A computed binder for a tyrosine recombinase domain

The target is a Tyr recombinase domain-containing protein from Enterobacterales, and the binder is a 92-residue minibinder.

Target sequence: MPPWFSWAMDLALVCGQRREDLTQMRFSHVVNGRLLVEQGKTGAMISLPLDLELKIVGLRLGTVIDRCRMVSTTDFMISAGIRKNSPDGSLHPDGLTKKFVAARKASGLSFEESPPTFHEIRSLAGRLYEKERGKDFAQKLLGHSSETMTLKYLNTRGKEYVML

Starting binder sequence: MSYAEKMRYYAKRLSKAKNKEEALKILEEAKEEAKKGLEELKKEGDYDAILEVEYNIDSLGEYADNVPNLSLARFKRGIRSIIRSLESTFEQ

Predicted starting complex, target first:
């Protein structure tokens, strides 16, 4: 797998953002030690410190961003380079999903009902940060406007329906 | 029209939308057609295509729920990206 995809998965896990927001993250949006994110779907604006850490997996936001910088040739943290269909170097969010599916299939692992998806990385991040930092932190990280939305997201595991 | 052709049609209409009401109407139409296309995909059994369409239908719903919080430009940009994803998935 290309190195940028490995770092894209780490970035997804350490920052807990949606694929469409991940593909919009720019090095120029790191200001005064913080990554500034405006979520596309909600309009929520969050500021993530570069020392943000998910301890159980040893990921630190600043370190992951530095790894992205070493392989990206554009201002986008996740980039496959400048191309005819992407003159600014941005990746369409489908690219993350397609690479994840390809990696899953290449692994040879089989799944009986619900193979893992790229989208589950955000759910995992929410659960891990809730455990390490509490529900209020997880809610703010995910950009949810209410505790009810956060609890629904944190309780749903790999299925379309709410699991209680 | 195929479901992919319908998504291209919605993308063309979206480019001409001048306000959030027009864009939201197009969003709702695209969402309903994608649900129909999803039911056809379920008959074929392509698991990853089904999951991608389900995710994108949910994403359109989230944009609709948040339309007051978004500028027209961001709203159109977001749902155009989703319609493109649906087109690509249905084209396969």
């Amino acid at each position: 797998m290309p190195p940028w995809f490995s770092w894209a998965m780490d970035l997804a896990l350490v920052c807990g953002q949606r694929r469409e927001d991940l593909t919009q993250m720019r090095f120029s949006h790191v200001v005064n030690g913080r990554l500034l994110v405006e979520q596309g779907k909600t309009g929520a604006m969050i500021s993530l410190p570069l020392d943000l850490e998910l301890k159980i997996v040893g990921l630190r936001l600043g370190t992951v961003i530095d790894r992205c910088r070493m392989v990206s040739t554009t201002d986008f943290m996740i980039s496959a380079g400048i191309r005819k269909n992407s003159p600014d170097g941005s990746l369409h969010p489908d690219g993350l999903t397609k690479k994840f599916v390809a990696a899953r299939k290449a692994s040879g692992l089989s799944f009986e009902e619900s193979p893992p998806t790229f989208h589950e990385i955000r759910s995992l991040a929410g659960r891990l940060y809730e455990k390490e930092r509490g529900k209020d932190f997880a809610q703010k990280l995910l950009g949810h406007s209410s505790e009810t939305m956060t609890l629904k997201y944190l309780n749903t595991r790999g299925k379309e329906y709410v699991m209680l | 029209m195929s479901y992919a052709e319908k998504m291209r049609y919605y993308a063309k209409r979206l480019s001409k939308a001048k306000n959030k009401e027009e864009a939201l109407k197009i969003l709702e139409e695209a969402k309903e057609e994608a649900k129909k296309g999803l039911e056809e995909l379920k008959k074929e059994g392509d698991y990853d295509a089904i999951l991608e369409v389900e995710y994108n239908i949910d994403s359109l719903g989230e944009y609709a729920d948040n339309v007051p919080n978004l500028s027209l430009a961001r709203f159109k940009r977001g749902i155009r990206s989703i319609i493109r994803s649906l087109e690509s998935t249905f084209e396969q």

Every structure and every outcome described here comes from a model's prediction, not from an experiment.

The first round tried E54K on the binder's helix 3, reversing the charge of a side chain that made no lasting contact with the target. By the score the variant was neither superior nor inferior, so the starting design stayed in place. K54 found no steady partner either, although the neighboring binder residue E52 picked up a hydrogen bond to the target's H119. With nothing from the target close by, the charge at 54 probably had little to act on.

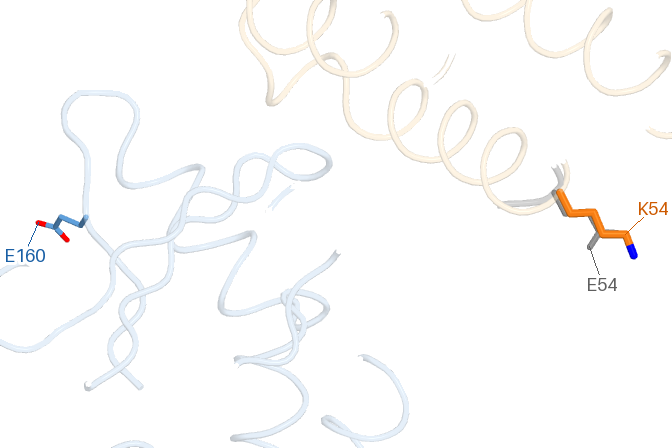
E54K in close-up, with the old side chain in gray, the new one in orange and the target's E160 in blue. Here and below, any dashes link polar atoms that lie close in one sampled model; the text follows the consensus of the predictions, so the two can differ.

The next round made the replacement L51K, also on helix 3, where the binder's leucine only grazed the target's T117. The variant was superior by the score and became the best design so far, carrying K51 forward. K51 lay against T117 more fully. Nearby, the side chain of the binder's Y47 gained a hydrogen bond to the backbone of the target's P115, and E52 gained one to H119, while the backbone of the binder's S81 let go of H92. A likely reason is that a long, polar lysine suits the surface beside a threonine better than a greasy leucine does.

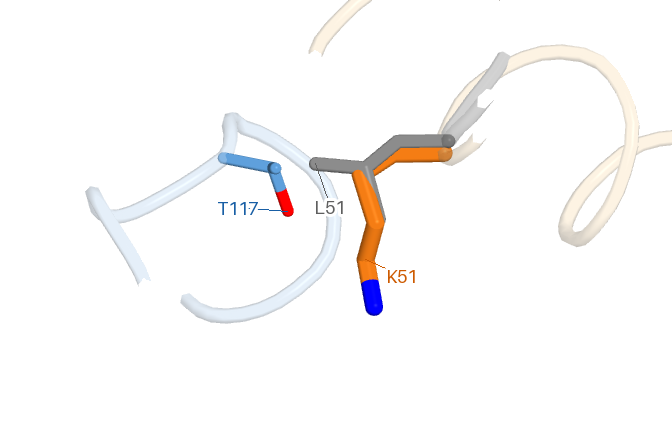
L51K in close-up, with the target's T117.

Y55A followed, in the middle of helix 3. The binder's Y55 lay against the target's R19 and H119 and formed hydrogen bonds to E20 and K41. Cut back to alanine, the design was predicted to bind worse, and Y55 was kept. A55 still touched H119, but the contact with R19 and both hydrogen bonds were gone. Alanine has neither the aromatic ring nor the hydroxyl, which probably accounts for the loss.

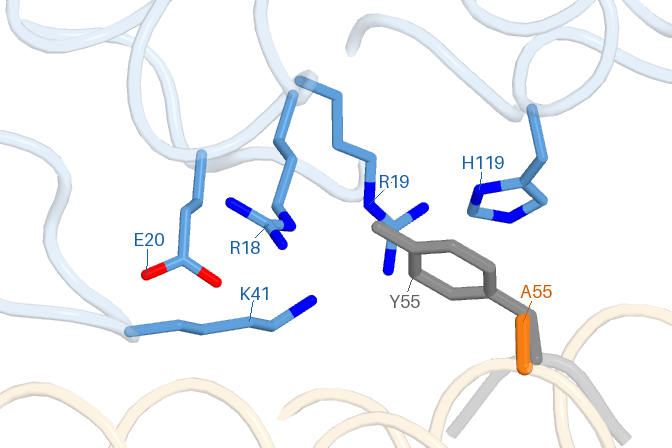
Y55A in close-up, with the target's R18, R19, E20, K41 and H119.

Then two neighbors on helix 3 changed together, Y47E/D48Y. The binder's Y47 rested on the target's S114 and P115 and hydrogen-bonded to the backbone of P115. D48 sat against V101 and made salt bridges with R104 and K105. The double variant was far inferior by the score and was dropped. E47 hardly reached E113 and P115. Y48 covered T97, V101, R104 and T117, but without a negative charge for the two basic residues. K51 gained contacts with S114, P115 and E120, which evidently did not make up the difference. The likeliest reading is that an acid was placed near the target's E113 while another was taken away from R104 and K105, though the pair cannot be separated.

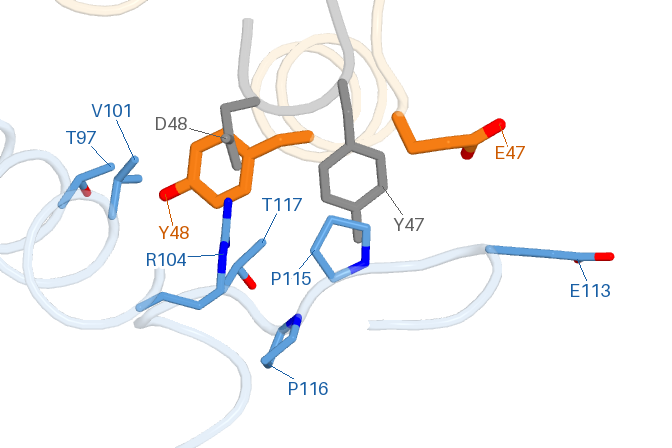
Y47E/D48Y in close-up, with the target's T97, V101, R104, E113, P115, P116 and T117.

A30V/F75L came next, on helices 2 and 4 of the binder. Neither A30 nor F75 had a steady contact with the target. This variant was predicted to bind better, and both replacements were carried forward. V30 and L75 did not touch the target either. Around them, the backbone of the binder's S81 regained its hydrogen bond to H92 and R84 settled against H92, while S85 lost a hydrogen bond to D94 and E52 no longer sat close to that like-charged residue. These small exchanges do not clearly explain the gain, and neither replacement can be given the credit alone.

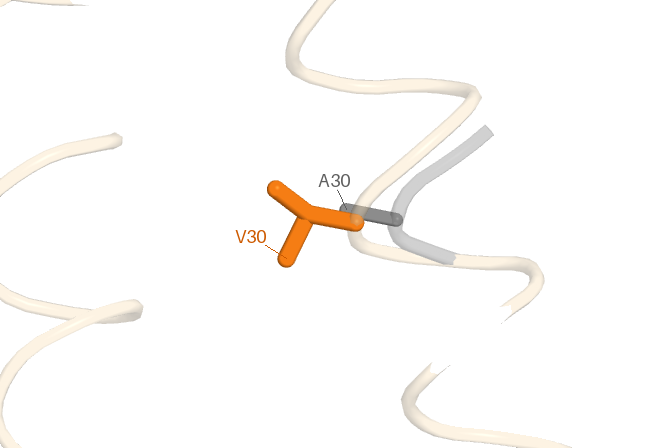
A30V in close-up, where no target residue is near enough to be drawn.

The following round put a large side chain in place of a small one on helix 3, S59R. The binder's S59 made a hydrogen bond to the target's K41. The result was far inferior by the score, and S59 stayed. The model could no longer place this binder on the target with any confidence, so no new contacts can be described. Arginine is bulky and positively charged, and near K41 both properties would be expected to hurt.

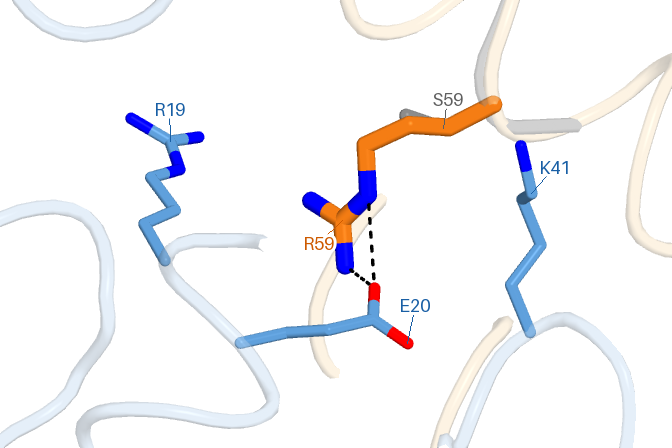
S59R in close-up, with the target's R19, E20 and K41.

E62D shortened an acidic side chain on helix 3 while keeping its charge. The binder's E62 formed a salt bridge with the target's R18 and lay against K41. The score barely separated this variant from the best design so far, which was retained. D62 gave up R18 but made a salt bridge with K41, and Y55 lost its hydrogen bond to K41. Since the negative charge still had a basic partner, the change may simply have balanced out.

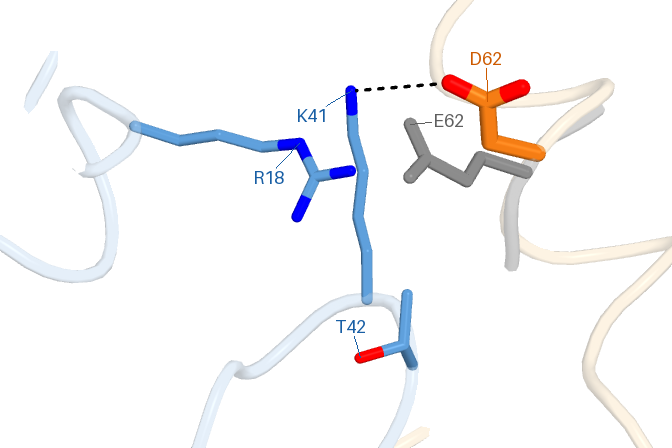
E62D in close-up, with the target's R18, K41 and T42.

D48S/Y63V altered two places on helix 3. D48 had the contacts already described, with V101, R104 and K105, and the binder's Y63 lay over the target's G40 and K41. Together the replacements were predicted to bind far worse, and neither was kept. The binder shifted on the target's surface: S48 scarcely met T117, V63 moved to T42, and Y47 left P115 for T117 and E120. Losing a charge that faced two basic residues and an aromatic ring that covered K41 probably both mattered, but this round cannot divide the blame.

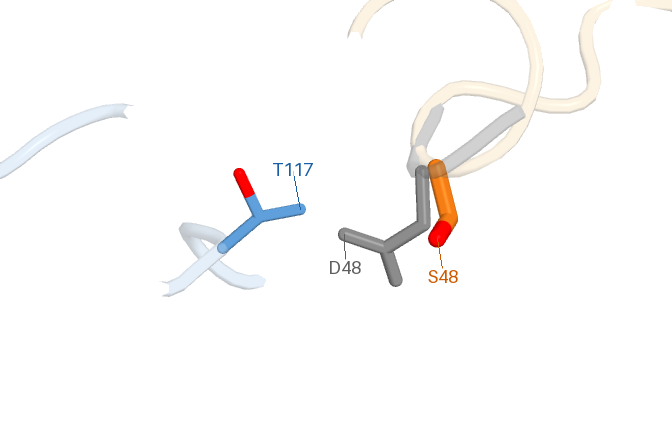
D48S in close-up, with the old binder laid onto the new pose and the target's T117 shown.

Position 63 was then changed by itself, with Y63E. The tyrosine was still lying over G40 and K41. The variant was inferior by the score, and Y63 remained. E63 kept a contact with K41 but not with G40, and the binder's N66 drew away from K41. A negative charge beside a lysine sounds favorable, yet it apparently did not replace the broad surface of the tyrosine.

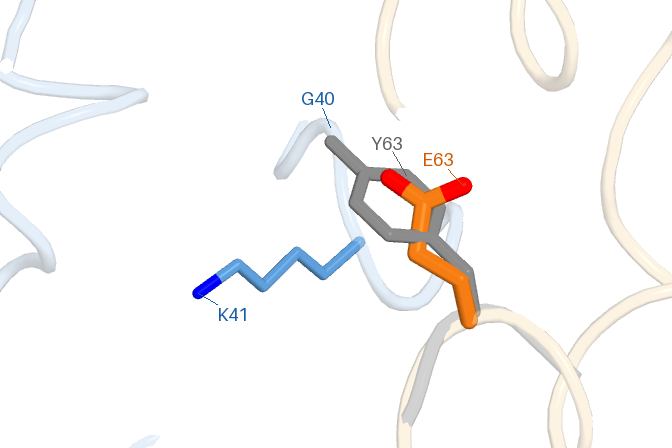
Y63E in close-up, with the target's G40 and K41.

On helix 4, S81N replaced a serine that hydrogen-bonded to the target's H92 through both its side chain and its backbone. The outcome was essentially level with the best design so far, which did not change. N81 only brushed H92 and P93, and both hydrogen bonds disappeared, while S85 came to rest on D94. In the prediction, then, those two bonds seem to contribute little that cannot be made up elsewhere.

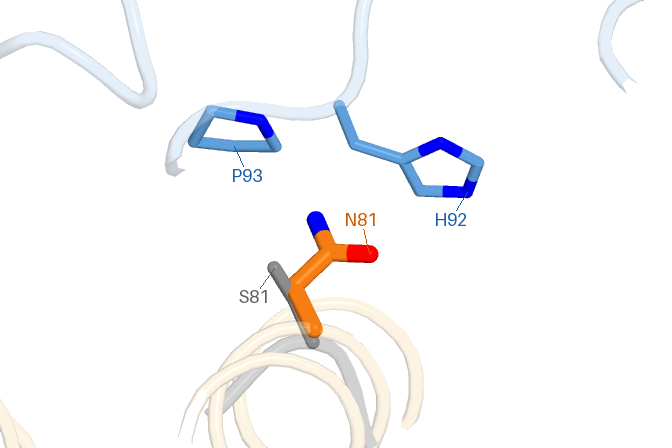
S81N in close-up, with the target's H92 and P93.

E62Y/N69L returned to helix 3. E62 held its salt bridge with R18 and its contact with K41, and the binder's N69 lay against the target's Y153. The pair was predicted to bind worse and was set aside. Y62 still covered K41 but had no charge to offer R18, and L69 moved over to K152. N66 gained a hydrogen bond to the backbone of K41, which was not enough to compensate. The missing negative charge at 62 is a plausible cause, though N69L may have contributed.

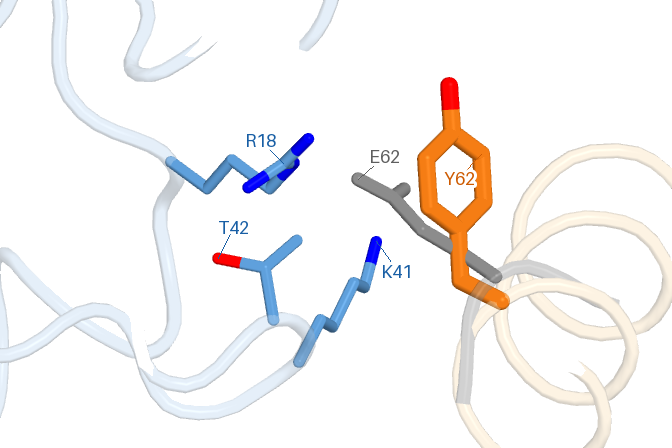
E62Y in close-up, with the target's R18, K41 and T42.

Y55D/N66Q changed two more helix 3 positions. Y55 touched R19, E20 and H119 and hydrogen-bonded to E20 and K41, while N66 lay against K41 and T42. By the score this variant was far inferior, and both original residues stayed. The model again gave no trustworthy placement, so the new side chains' contacts are unknown. Aspartate is small, lacks a ring and carries the same charge as the target's E20, which may explain much of the damage, but the share due to N66Q is unclear.

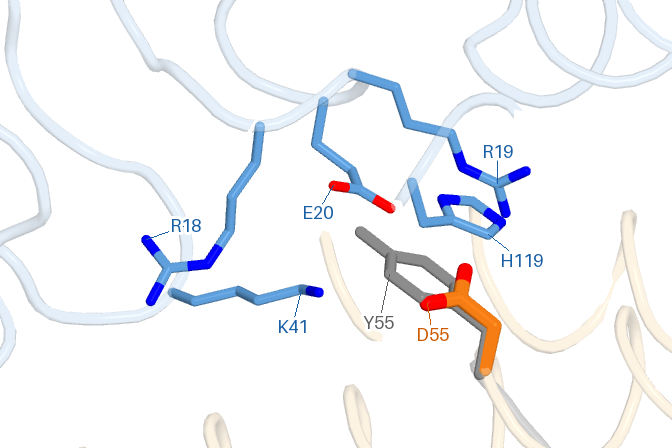
Y55D in close-up, with the variant laid onto the earlier design's pose and the target's R18, R19, E20, K41 and H119 shown.

E62Y came back with a different partner in E62Y/L70E. E62 had the same contacts as before, and L70, in the loop after helix 3, rested on the target's K41. The combination was predicted to bind far worse and was not adopted. Y62 spread over K41 and T42, and E70 formed a salt bridge with K152. Meanwhile Y55 lost its hydrogen bond to K41, Y63 lost G40 and N66 lost its contact with K41. The new salt bridge evidently did not pay for exchanging a greasy residue for a charged one and removing the acid at 62.

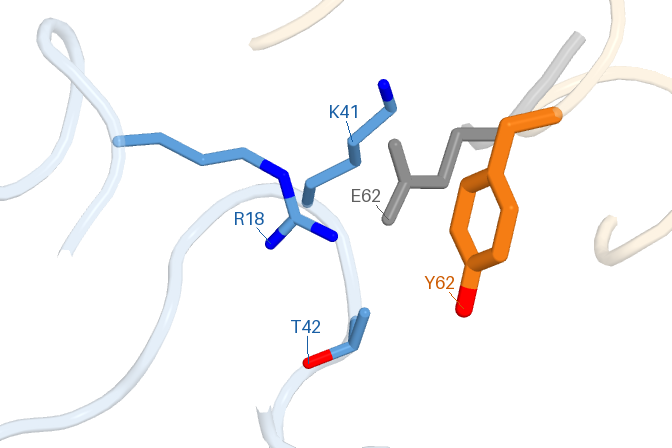
E62Y in close-up, this time from the round with L70E, with the target's R18, K41 and T42.

Three helix 3 residues changed at once in E62S/N66K/N69H. E62 bridged to R18 and lay on K41, N66 touched K41 and T42, and N69 touched Y153. The triple variant was far inferior by the score, so all three were rejected. S62 kept only the contact with K41, K66 hardly met K41 or T42, and H69 shifted to K152. Y55 and L70 also lost their contacts with K41. Removing a negative charge and adding a positive one next to a basic patch is the probable problem, with no way to rank the three.

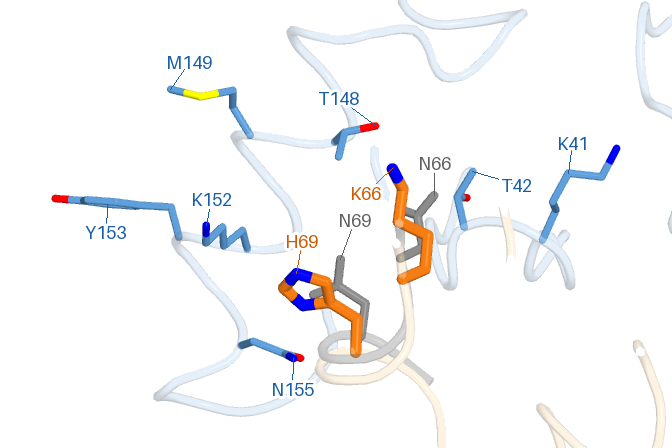
N66K and N69H in close-up, with the target's K41, T42, T148, M149, K152, Y153 and N155.

Y47Q/Y63K removed two tyrosines from helix 3. Y47 lay against S114 and P115 and hydrogen-bonded to the backbone of P115, and Y63 covered G40 and K41. The variant was predicted to bind far worse, and both tyrosines were kept. Q47 scarcely touched S114. K63 hydrogen-bonded to the backbone of G40 and still lay along K41, but N66 lost K41 and D48 lost its salt bridge with K105. The shared feature is the loss of two aromatic surfaces, and a lysine facing K41 may have added some repulsion.

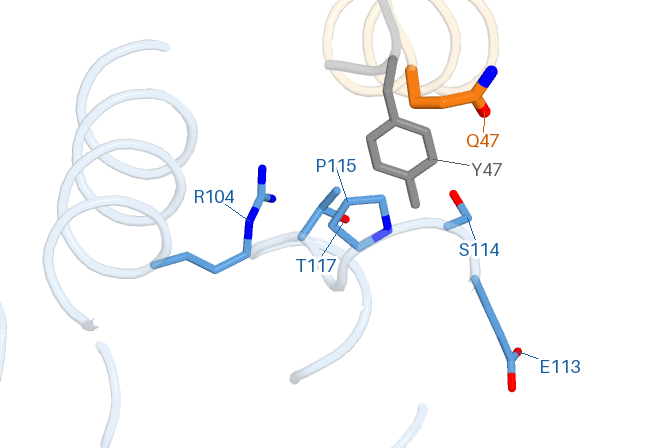
Y47Q in close-up, with the target's R104, E113, S114, P115 and T117.

A49K/E52M/R74K touched helices 3 and 4. The binder's A49 had no steady contact, E52 made a salt bridge with the target's R19, and R74 both lay against E38 and formed a salt bridge with it. This variant was superior by the score and became the best design so far, with all three replacements carried forward. K49 still met nothing steadily, M52 settled against D94, T97 and K98, and K74 preserved the salt bridge with E38. S85 regained its hydrogen bond to D94, while N56 lost R19 and Y63 lost G40. One likely contributor is that the uncharged methionine removed an acid from the neighborhood of D94, but the three replacements were never tested apart.

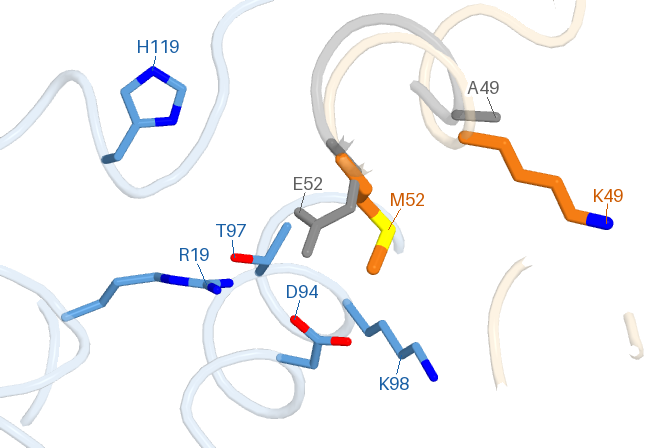
A49K and E52M in close-up, with the target's R19, D94, T97, K98 and H119.

D48E/E62L changed two acidic positions on helix 3. D48 lay on V101 and bridged to R104 and K105, and E62 now bridged to both R18 and K41. The outcome was far inferior by the score, and both acids stayed. The model had no reliable placement for this binder, so no new contacts can be read. Leucine cannot pair with R18 or K41, and the longer glutamate may not fit where aspartate did, but the two effects remain entangled.

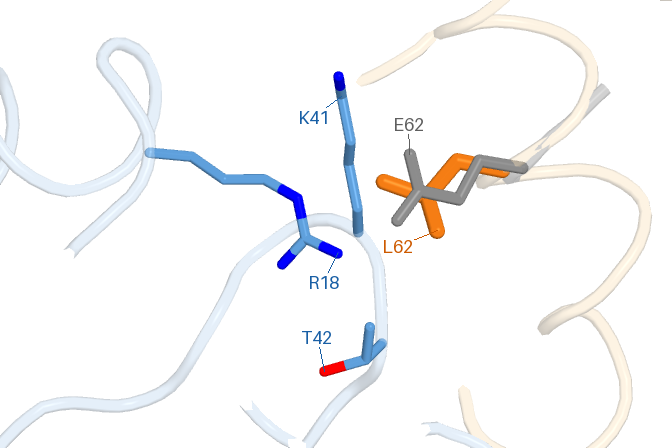
E62L in close-up, with the variant laid onto the earlier design's pose and the target's R18, K41 and T42 shown.

The overall best is therefore the design from the A49K/E52M/R74K round, which also carries L51K and A30V/F75L. It is predicted to bind far better than the starting design.

Final binder sequence: MSYAEKMRYYAKRLSKAKNKEEALKILEEVKEEAKKGLEELKKEGDYDKIKMVEYNIDSLGEYADNVPNLSLAKLKRGIRSIIRSLESTFEQ

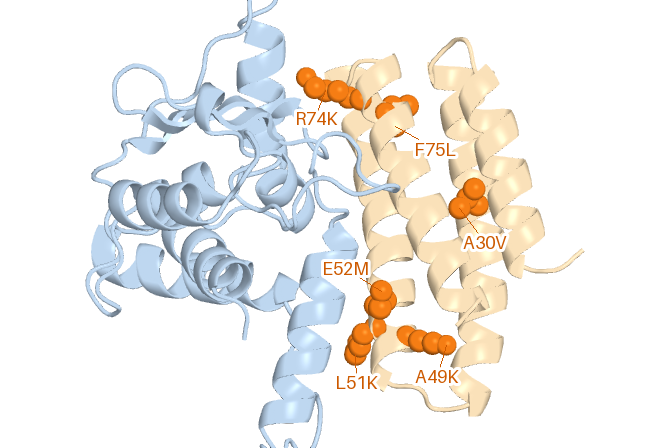
The whole final complex, with the target in pale blue, the binder in pale orange and the side chains that differ from the start as orange spheres.

The predictions favor a binder that lays helix 3 across the target's basic surface, with helix 4 in support. Aromatic residues matter along that helix. Y55, reaching R19, E20, H119 and K41, and Y63, over K41, were each worse when replaced alone. Y47, at S114 and P115, looks equally important, but it was only ever changed alongside another residue.

Acids belong opposite the basic residues. D48 faces R104 and K105, and tyrosine, serine and glutamate there all came with large losses, always in combination. At 62, facing R18 and K41, aspartate alone served about as well as glutamate, whereas every variant without an acid fared worse, again always with other changes.

Near K41, position 59 wants something small, and arginine there was strongly disfavored. N66 and L70 are best left alone, though neither was tested singly. Lysine at 51 beside T117 was favored on its own. Methionine at 52 near D94 and lysine at 74 opposite E38 belong to a favored trio whose individual shares are unknown. Position 81 tolerated asparagine, and 54 tolerated a reversed charge. A30V/F75L shows that replacements away from the target can matter too, for reasons the contacts do not reveal.

What to avoid, on these predictions, is trimming the tyrosines, removing the acids that face R18, K41, R104 and K105, or putting a bulky positive side chain against K41.